# Fitting a nanobody to an acidic surface

How does a protein grip a surface crowded with negative charge? This site on bacterial 6-carboxy-5,6,7,8-tetrahydropterin synthase mixes glutamates and aspartates with nonpolar side chains. Carboxylates are costly to pull out of water, so a binder that covers them must offer something in return.

The target sequence: MKLAKTYNFDAAHKLPDHESVHGHSYEVEIMLESHESGDYVVPMDEMDEVVKAAIAQVNNIYLNSIMKMPTMENIARWFWRELEDLPLVQITILRPSLKMRCIYDGKEKAPQ

The starting nanobody: EVQLVESGGGLVQAGGSLRLSCVASGIIVSKSGLAWYRQPPGNERDWVATIIGDTTAYADSVKGRFTVSRDNAKNTLYLQMNSLEPEDTATYYCWDYQSRIWGQGTLVTVSS

The predicted pose of the binder on its target:
Amino acid sequence: MKLAKTYNFDAAHKLPDHESVHGHSYEVEIMLESHESGDYVVPMDEMDEVVKAAIAQVNNIYLNSIMKMPTMENIARWFWRELEDLPLVQITILRPSLKMRCIYDGKEKAPQ
Amino acid sequence: EVQLVESGGGLVQAGGSLRLSCVASGIIVSKSGLAWYRQPPGNERDWVATIIGDTTAYADSVKGRFTVSRDNAKNTLYLQMNSLEPEDTATYYCWDYQSRIWGQGTLVTVSS
């Protein structure tokens, strides 16, 4: 059984191709999975409090203060690392203004 | 083999403080998503607090009074409980999200 929920946050960043700081609205979808027969994958109040506490670390902040290159890919990696010990199977980062999504399942080679 | 062993429970007066410990083996606490749950007498287990990555989250009933933390050198999860109320009377359990293993529990009794 898979359960997914989408959360919103706003953050600012500066990328090398741009001289100024930009603010954006983001969506993050958290997808969990359980193969157990039970009433919940994770109870909703618990999931919400855990995920909202992780989001509070990035919401309304300058992302360059916590990651060197705050691309959608690296924001997705940050959420994965933060939440990977939940029964997590996927992170999706969406920028609604771009209609662009980054889908990350934790499966990649480490950078060399 | 994952094992979780809770300790530090006991009898305390309302307004008092206790620190619970959960000593882990078979997992590395610093790399694990862990939670505290409690089971009041005659009731179901309720979520109390979670620590995962750099994220801590709390049930509304304990926010501002309880603090979850880790000691990586001792491979131990802690729950610091302050301003205890009679409604905090329960058996407290630690939980590992990945292994889905419970500890045996430690009884906390808060007297009026």

Every structure and outcome here comes from a prediction model, and real binding may differ. Numbering runs sequentially along each chain, without an antibody scheme, and residues are the nanobody's unless marked as the target's.

Of the three binding loops, CDR1 initially reaches target D85, CDR2 lies across the target's helices, and CDR3 touches target E36, E46 and the E84–L86 loop. Each candidate is built on the best design so far.

## The rim of the interface

What happens with K31R in CDR1 and R100G in CDR3? The pair is expected to hurt. K31 only grazes target D85, while R100 rests against target E36. Glycine removes that side chain and may loosen the loop, but the candidate has no reliable modelled position, and neither replacement can be blamed alone.

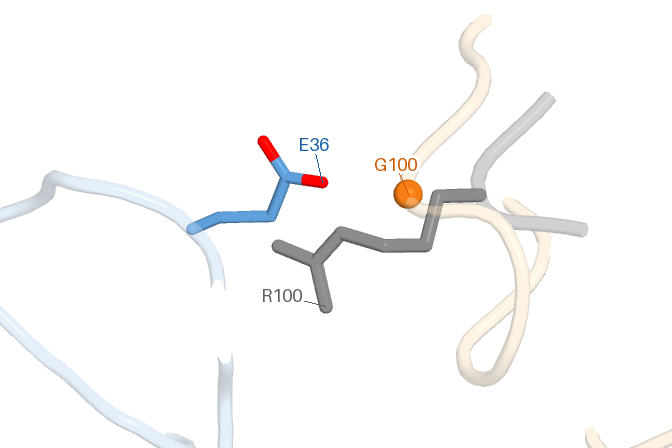
R100G beside target E36, with the old side chain gray, the new one orange and the target blue. Each close-up shows one of several predicted models, with close polar atoms joined by dashes; the description keeps to bonds found in a majority of the models.

What about T56I in CDR2? This replacement is expected to help, and it is carried forward. Isoleucine keeps threonine's branched shape and drops its hydroxyl. Both merely brush target A53, so the contacts do not explain the gain.

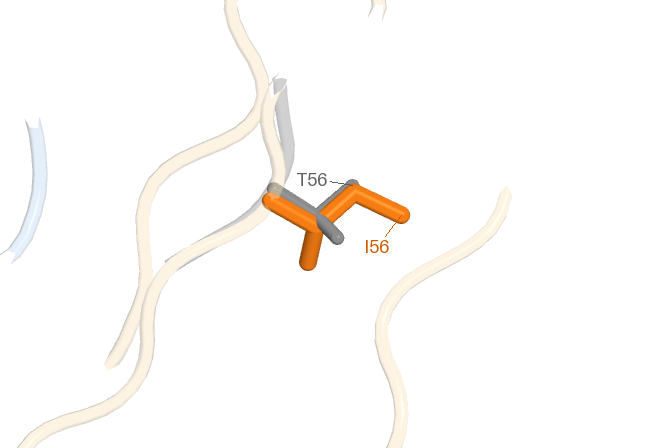
T56I, with no target residue near enough to draw.

## CDR2 and the target's helices

How do G53S and T55M fare? They are expected to hurt badly. G53 hardly meets target E82, but T55 nestles against target A53 and A54 and hydrogen-bonds to target Q57 and E82. Methionine is longer and lacks the hydroxyl, which may be why no convincing complex emerges.

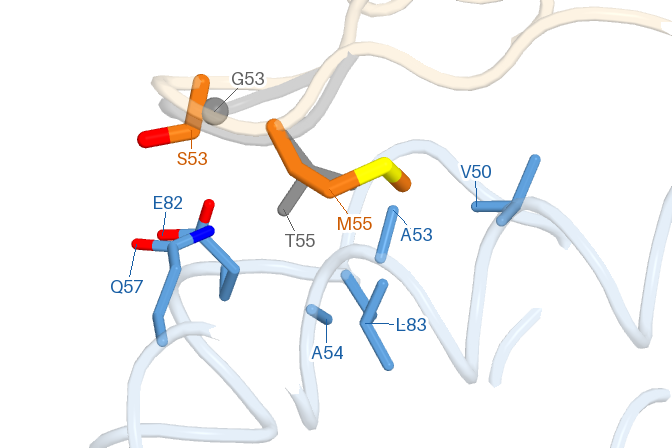
T55M and G53S laid onto the earlier pose, near target A53, A54, Q57 and E82.

What follows from D54Y and Y58R in CDR2, with Y97V in CDR3? This trio is expected to hurt greatly. D54 makes a backbone hydrogen bond to target E82, and Y58 skims target E49. Y97 hydrogen-bonds to target E46 and leans on target L86, a double role that valine cannot fill. That loss is a plausible cause, though the new arrangement is uncertain.

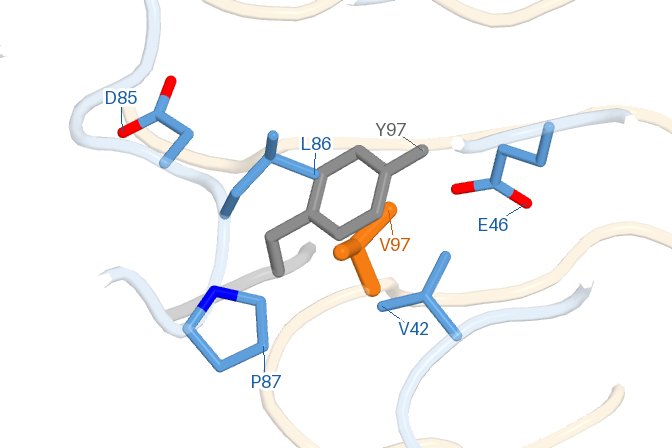
Y97V near target E46, D85 and L86.

And I52Y with D54K? These too are expected to hurt severely. Lysine might ease the repulsion between D54 and target E82, but I52 fits against target L83, D85 and L86, where a tyrosine ring may be too large. The model cannot place this candidate with confidence.

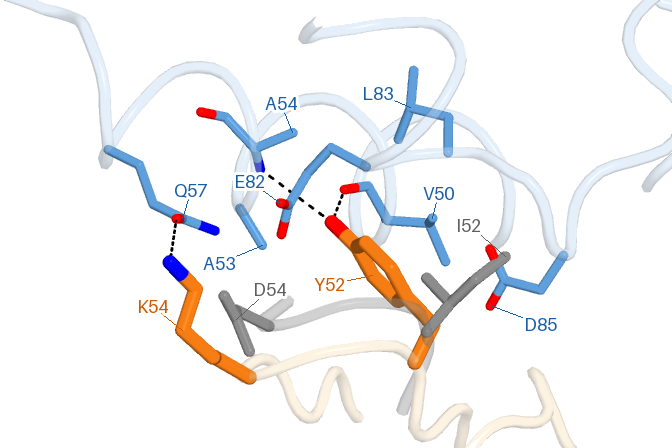
I52Y and D54K near target Q57, E82, L83 and D85.

What do T50Y and A57V do? Together they are expected to hurt a great deal. Both original CDR2 residues sit against target V50, and A57 also meets target E49. No dependable complex is predicted, perhaps because larger side chains hold the helix away.

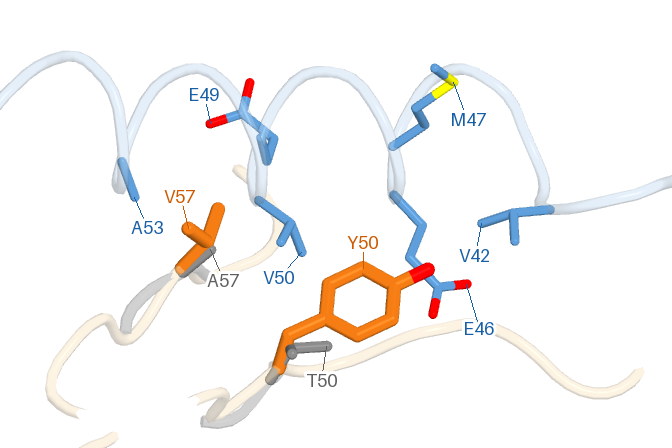
T50Y and A57V overlaid on the earlier pose, near target E46, E49 and V50.

## Around CDR1 and CDR2

How about K31L with G53N? The combination is expected to help, and both replacements join T56I. Leucine, like lysine, scarcely reaches target D85. N53, however, rests on target E82 and hydrogen-bonds to the backbone of target R81 and E82, a job that suits a neutral amide.

Nearby, D54 gains a backbone hydrogen bond to target Q57, T55 meets target V50 and Y97 meets target D85, while I52 loses target L83. The contacts point toward N53, although it is never tested alone.

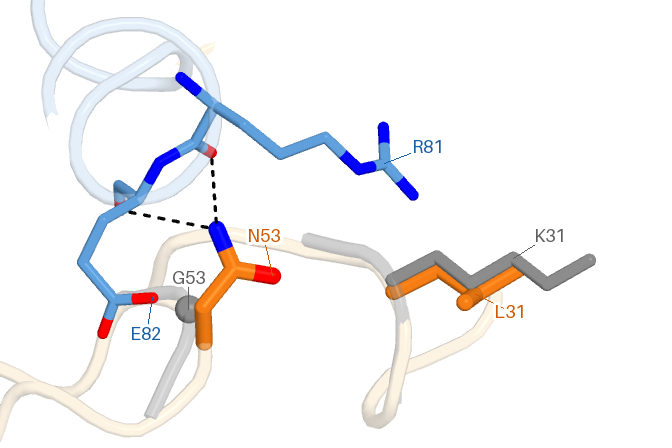
G53N and K31L, with target R81 and E82.

What comes of A57L and R100S? They are expected to hurt markedly, and the nanobody's position becomes uncertain. R100 has no lasting target contact by now, whereas A57 still sits against target E49 and V50. Crowding by leucine would fit the earlier result involving valine, though R100 may matter indirectly.

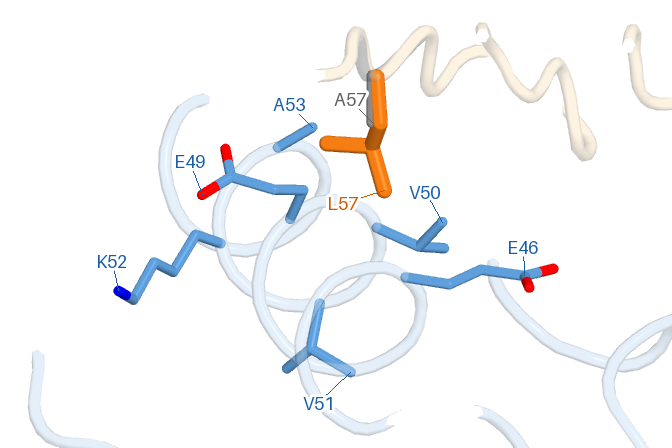
A57L laid onto the earlier pose, near target E49, V50 and A53.

Does L31S alone change anything? It is expected to make little difference, so L31 stays. Both the nonpolar leucine and the small polar serine only graze target D85, suggesting that this side chain contributes little.

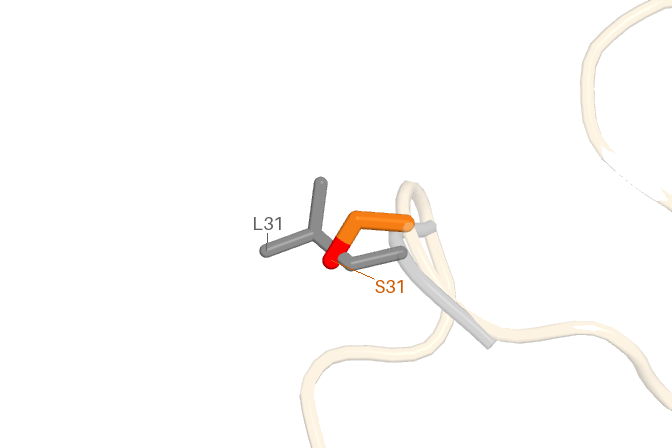
L31S, with no target residue close enough to show.

What about S32A, I52R and Y58Q? This set is expected to hurt substantially. S32 and Y58 lie at the fringes of target D85 and E49 respectively, while I52 presses against target D85 and L86. Arginine complements the site's charge but may fit poorly in that partly nonpolar spot. There is no trustworthy pose to confirm this.

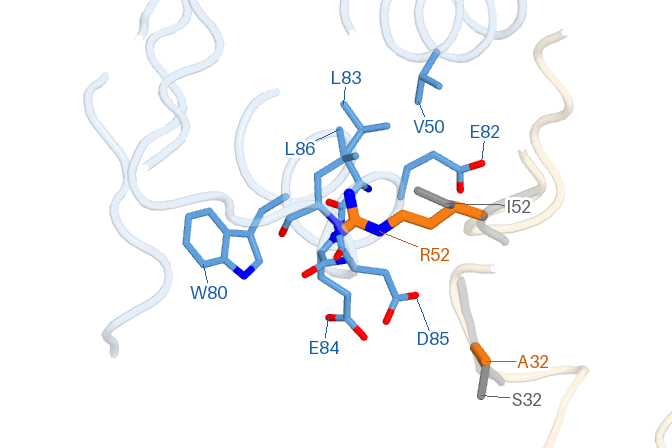
I52R and S32A overlaid on the earlier pose, near target L83, E84, D85 and L86.

## The CDR2 turn and its neighbours

How do D54E, T55P and Y97E turn out? They are expected to hurt heavily, and the model finds no settled arrangement. E54 keeps a negative charge near target E82. Proline removes the hydroxyl and backbone NH that T55 offers for hydrogen bonding, and E97 puts an acid where tyrosine bonded to target E46. Any of these could contribute.

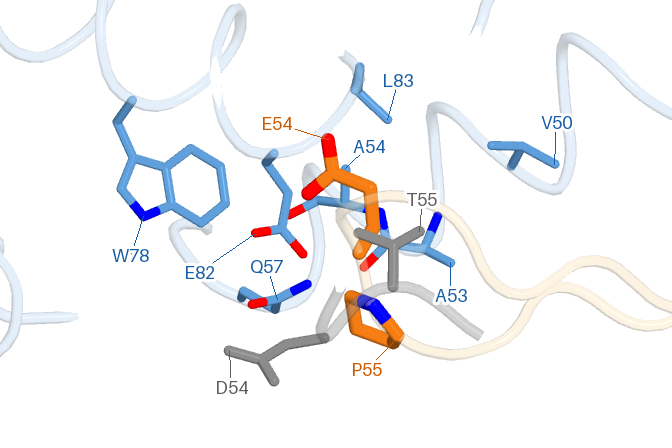
T55P and D54E laid onto the earlier pose, near target A54, Q57 and E82.

What is the effect of I52V, N53R and T55L? The three are expected to hurt sharply. V52 keeps isoleucine's contacts and adds target L83, while R53 forms salt bridges with target E84 and D85. Yet L55 loses threonine's hydrogen bonds to target Q57 and E82, D54 loses its backbone bonds to the same pair, and G33 loses its bond to target D85. The new charge pairs apparently cannot repay these losses.

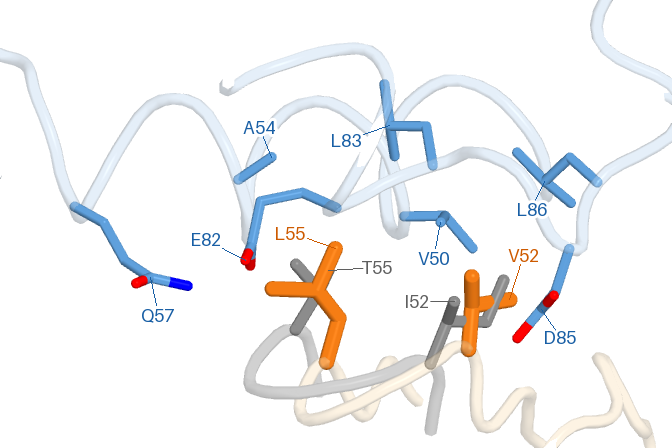
T55L and I52V near target Q57, E82, L83 and L86.

And G33K, D54Y and A57K? These are expected to hurt considerably, leaving no credible pose. G33 bonds through its backbone to target D85, as D54 does to target Q57 and E82, and A57 lies against target E49 and V50. All three approach closely, so added bulk may outweigh any attraction from the lysines.

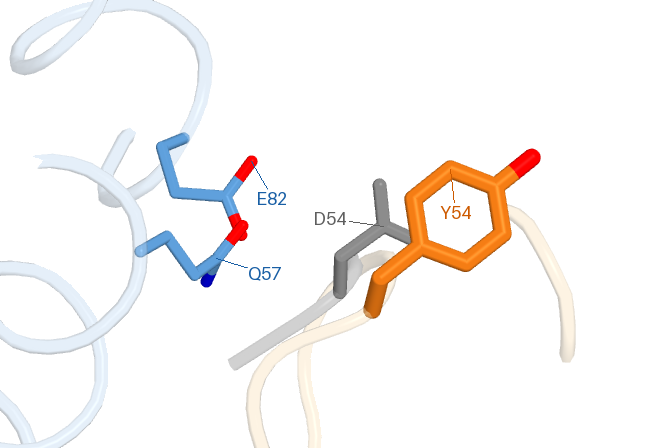
D54Y overlaid on the earlier pose, beside target Q57 and E82.

## The loops facing the acidic edge

What happens with L31V and R100N? The pair is expected to hurt badly, and the complex is no longer confidently predicted. L31 hardly touches target D85 and R100 has no steady partner, so contacts offer no explanation. Every candidate that removes R100 fares worse, hinting that its charge or its influence on CDR3 matters.

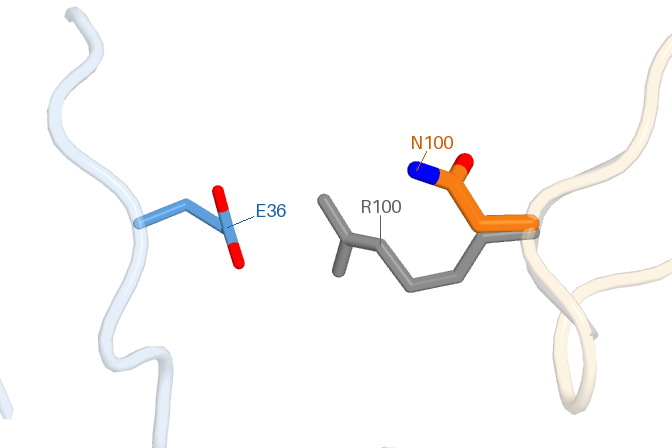
R100N laid onto the earlier pose, with target E36.

How do N53R, T55I and I56S fare? They are expected to hurt. R53 forms a salt bridge with target E84, and S56 only brushes target A53, as isoleucine did. I55 still rests on target A53 and A54, but positions 54 and 55 both lose their hydrogen bonds to target Q57 and E82. Since isoleucine shares threonine's branching, the missing hydroxyl is a likely factor.

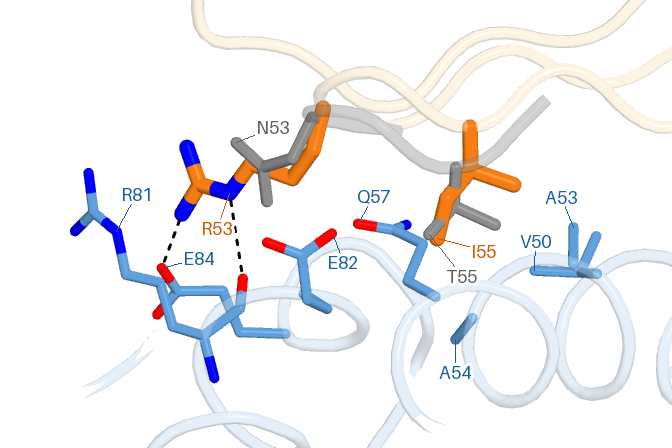
T55I and N53R near target Q57, R81, E82 and E84.

What about S32K, D54T and Q98R? This combination is expected to help, and all three are kept. S32 barely reached target D85, whereas K32 forms a salt bridge with target E84. In CDR3, R98 turns glutamine's simple contact with target D85 into another salt bridge. T54 removes a negative charge beside target E82 and hydrogen-bonds to it and to target Q57.

Meanwhile, N53 trades its bonds to the target's backbone for one to the side chain of target E82, and I52 loses target D85. All three replacements improve the charge match, so none can take sole credit.

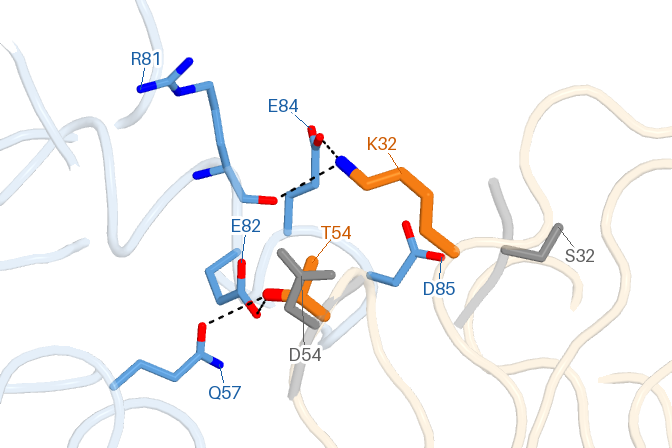
D54T and S32K near target Q57, E82, E84 and D85.

## The whole interface

The best design overall carries K31L, S32K, G53N, D54T, T56I and Q98R: EVQLVESGGGLVQAGGSLRLSCVASGIIVSLKGLAWYRQPPGNERDWVATIINTTIAYADSVKGRFTVSRDNAKNTLYLQMNSLEPEDTATYYCWDYRSRIWGQGTLVTVSS

It is predicted to be far better than the start, with moderate confidence in the modelled interface.

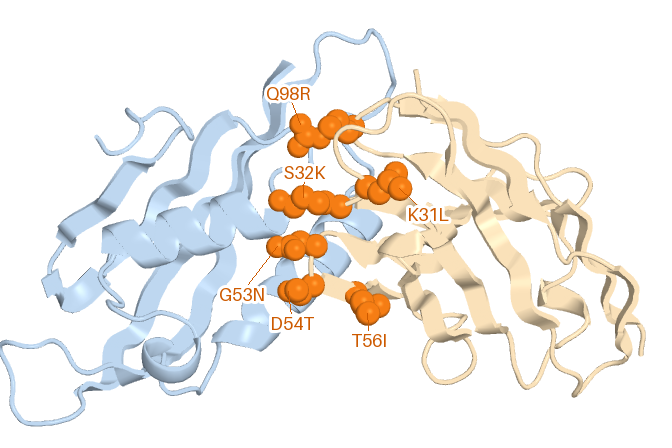
The final complex, with the target pale blue, the nanobody pale orange and changed side chains as orange spheres.

The predictions favor a compact, neutral, hydrogen-bonding CDR2 turn, with N53, T54 and T55 engaging target E82 and the threonines also reaching target Q57. They favor modest side chains beside it: T50 and A57 against target V50, and I52 against target L86. Positive charge appears best placed at 32 and 98, facing target E84 and D85.

G33 keeps its backbone bond to target D85, and Y97 offers a ring and hydroxyl to target L86 and E46. Framework residues Y37, W47 and K63 cover target E46 and E49, though they are never varied.

Most replacements come in groups, so the cautions are inferences. The predictions favor avoiding extra bulk at 33, 50, 52 and 57, avoiding an acid at 54, and retaining T55, Y97 and R100. Even on this acidic target, added positive charge is expected to help only where the close fit and hydrogen bonds survive.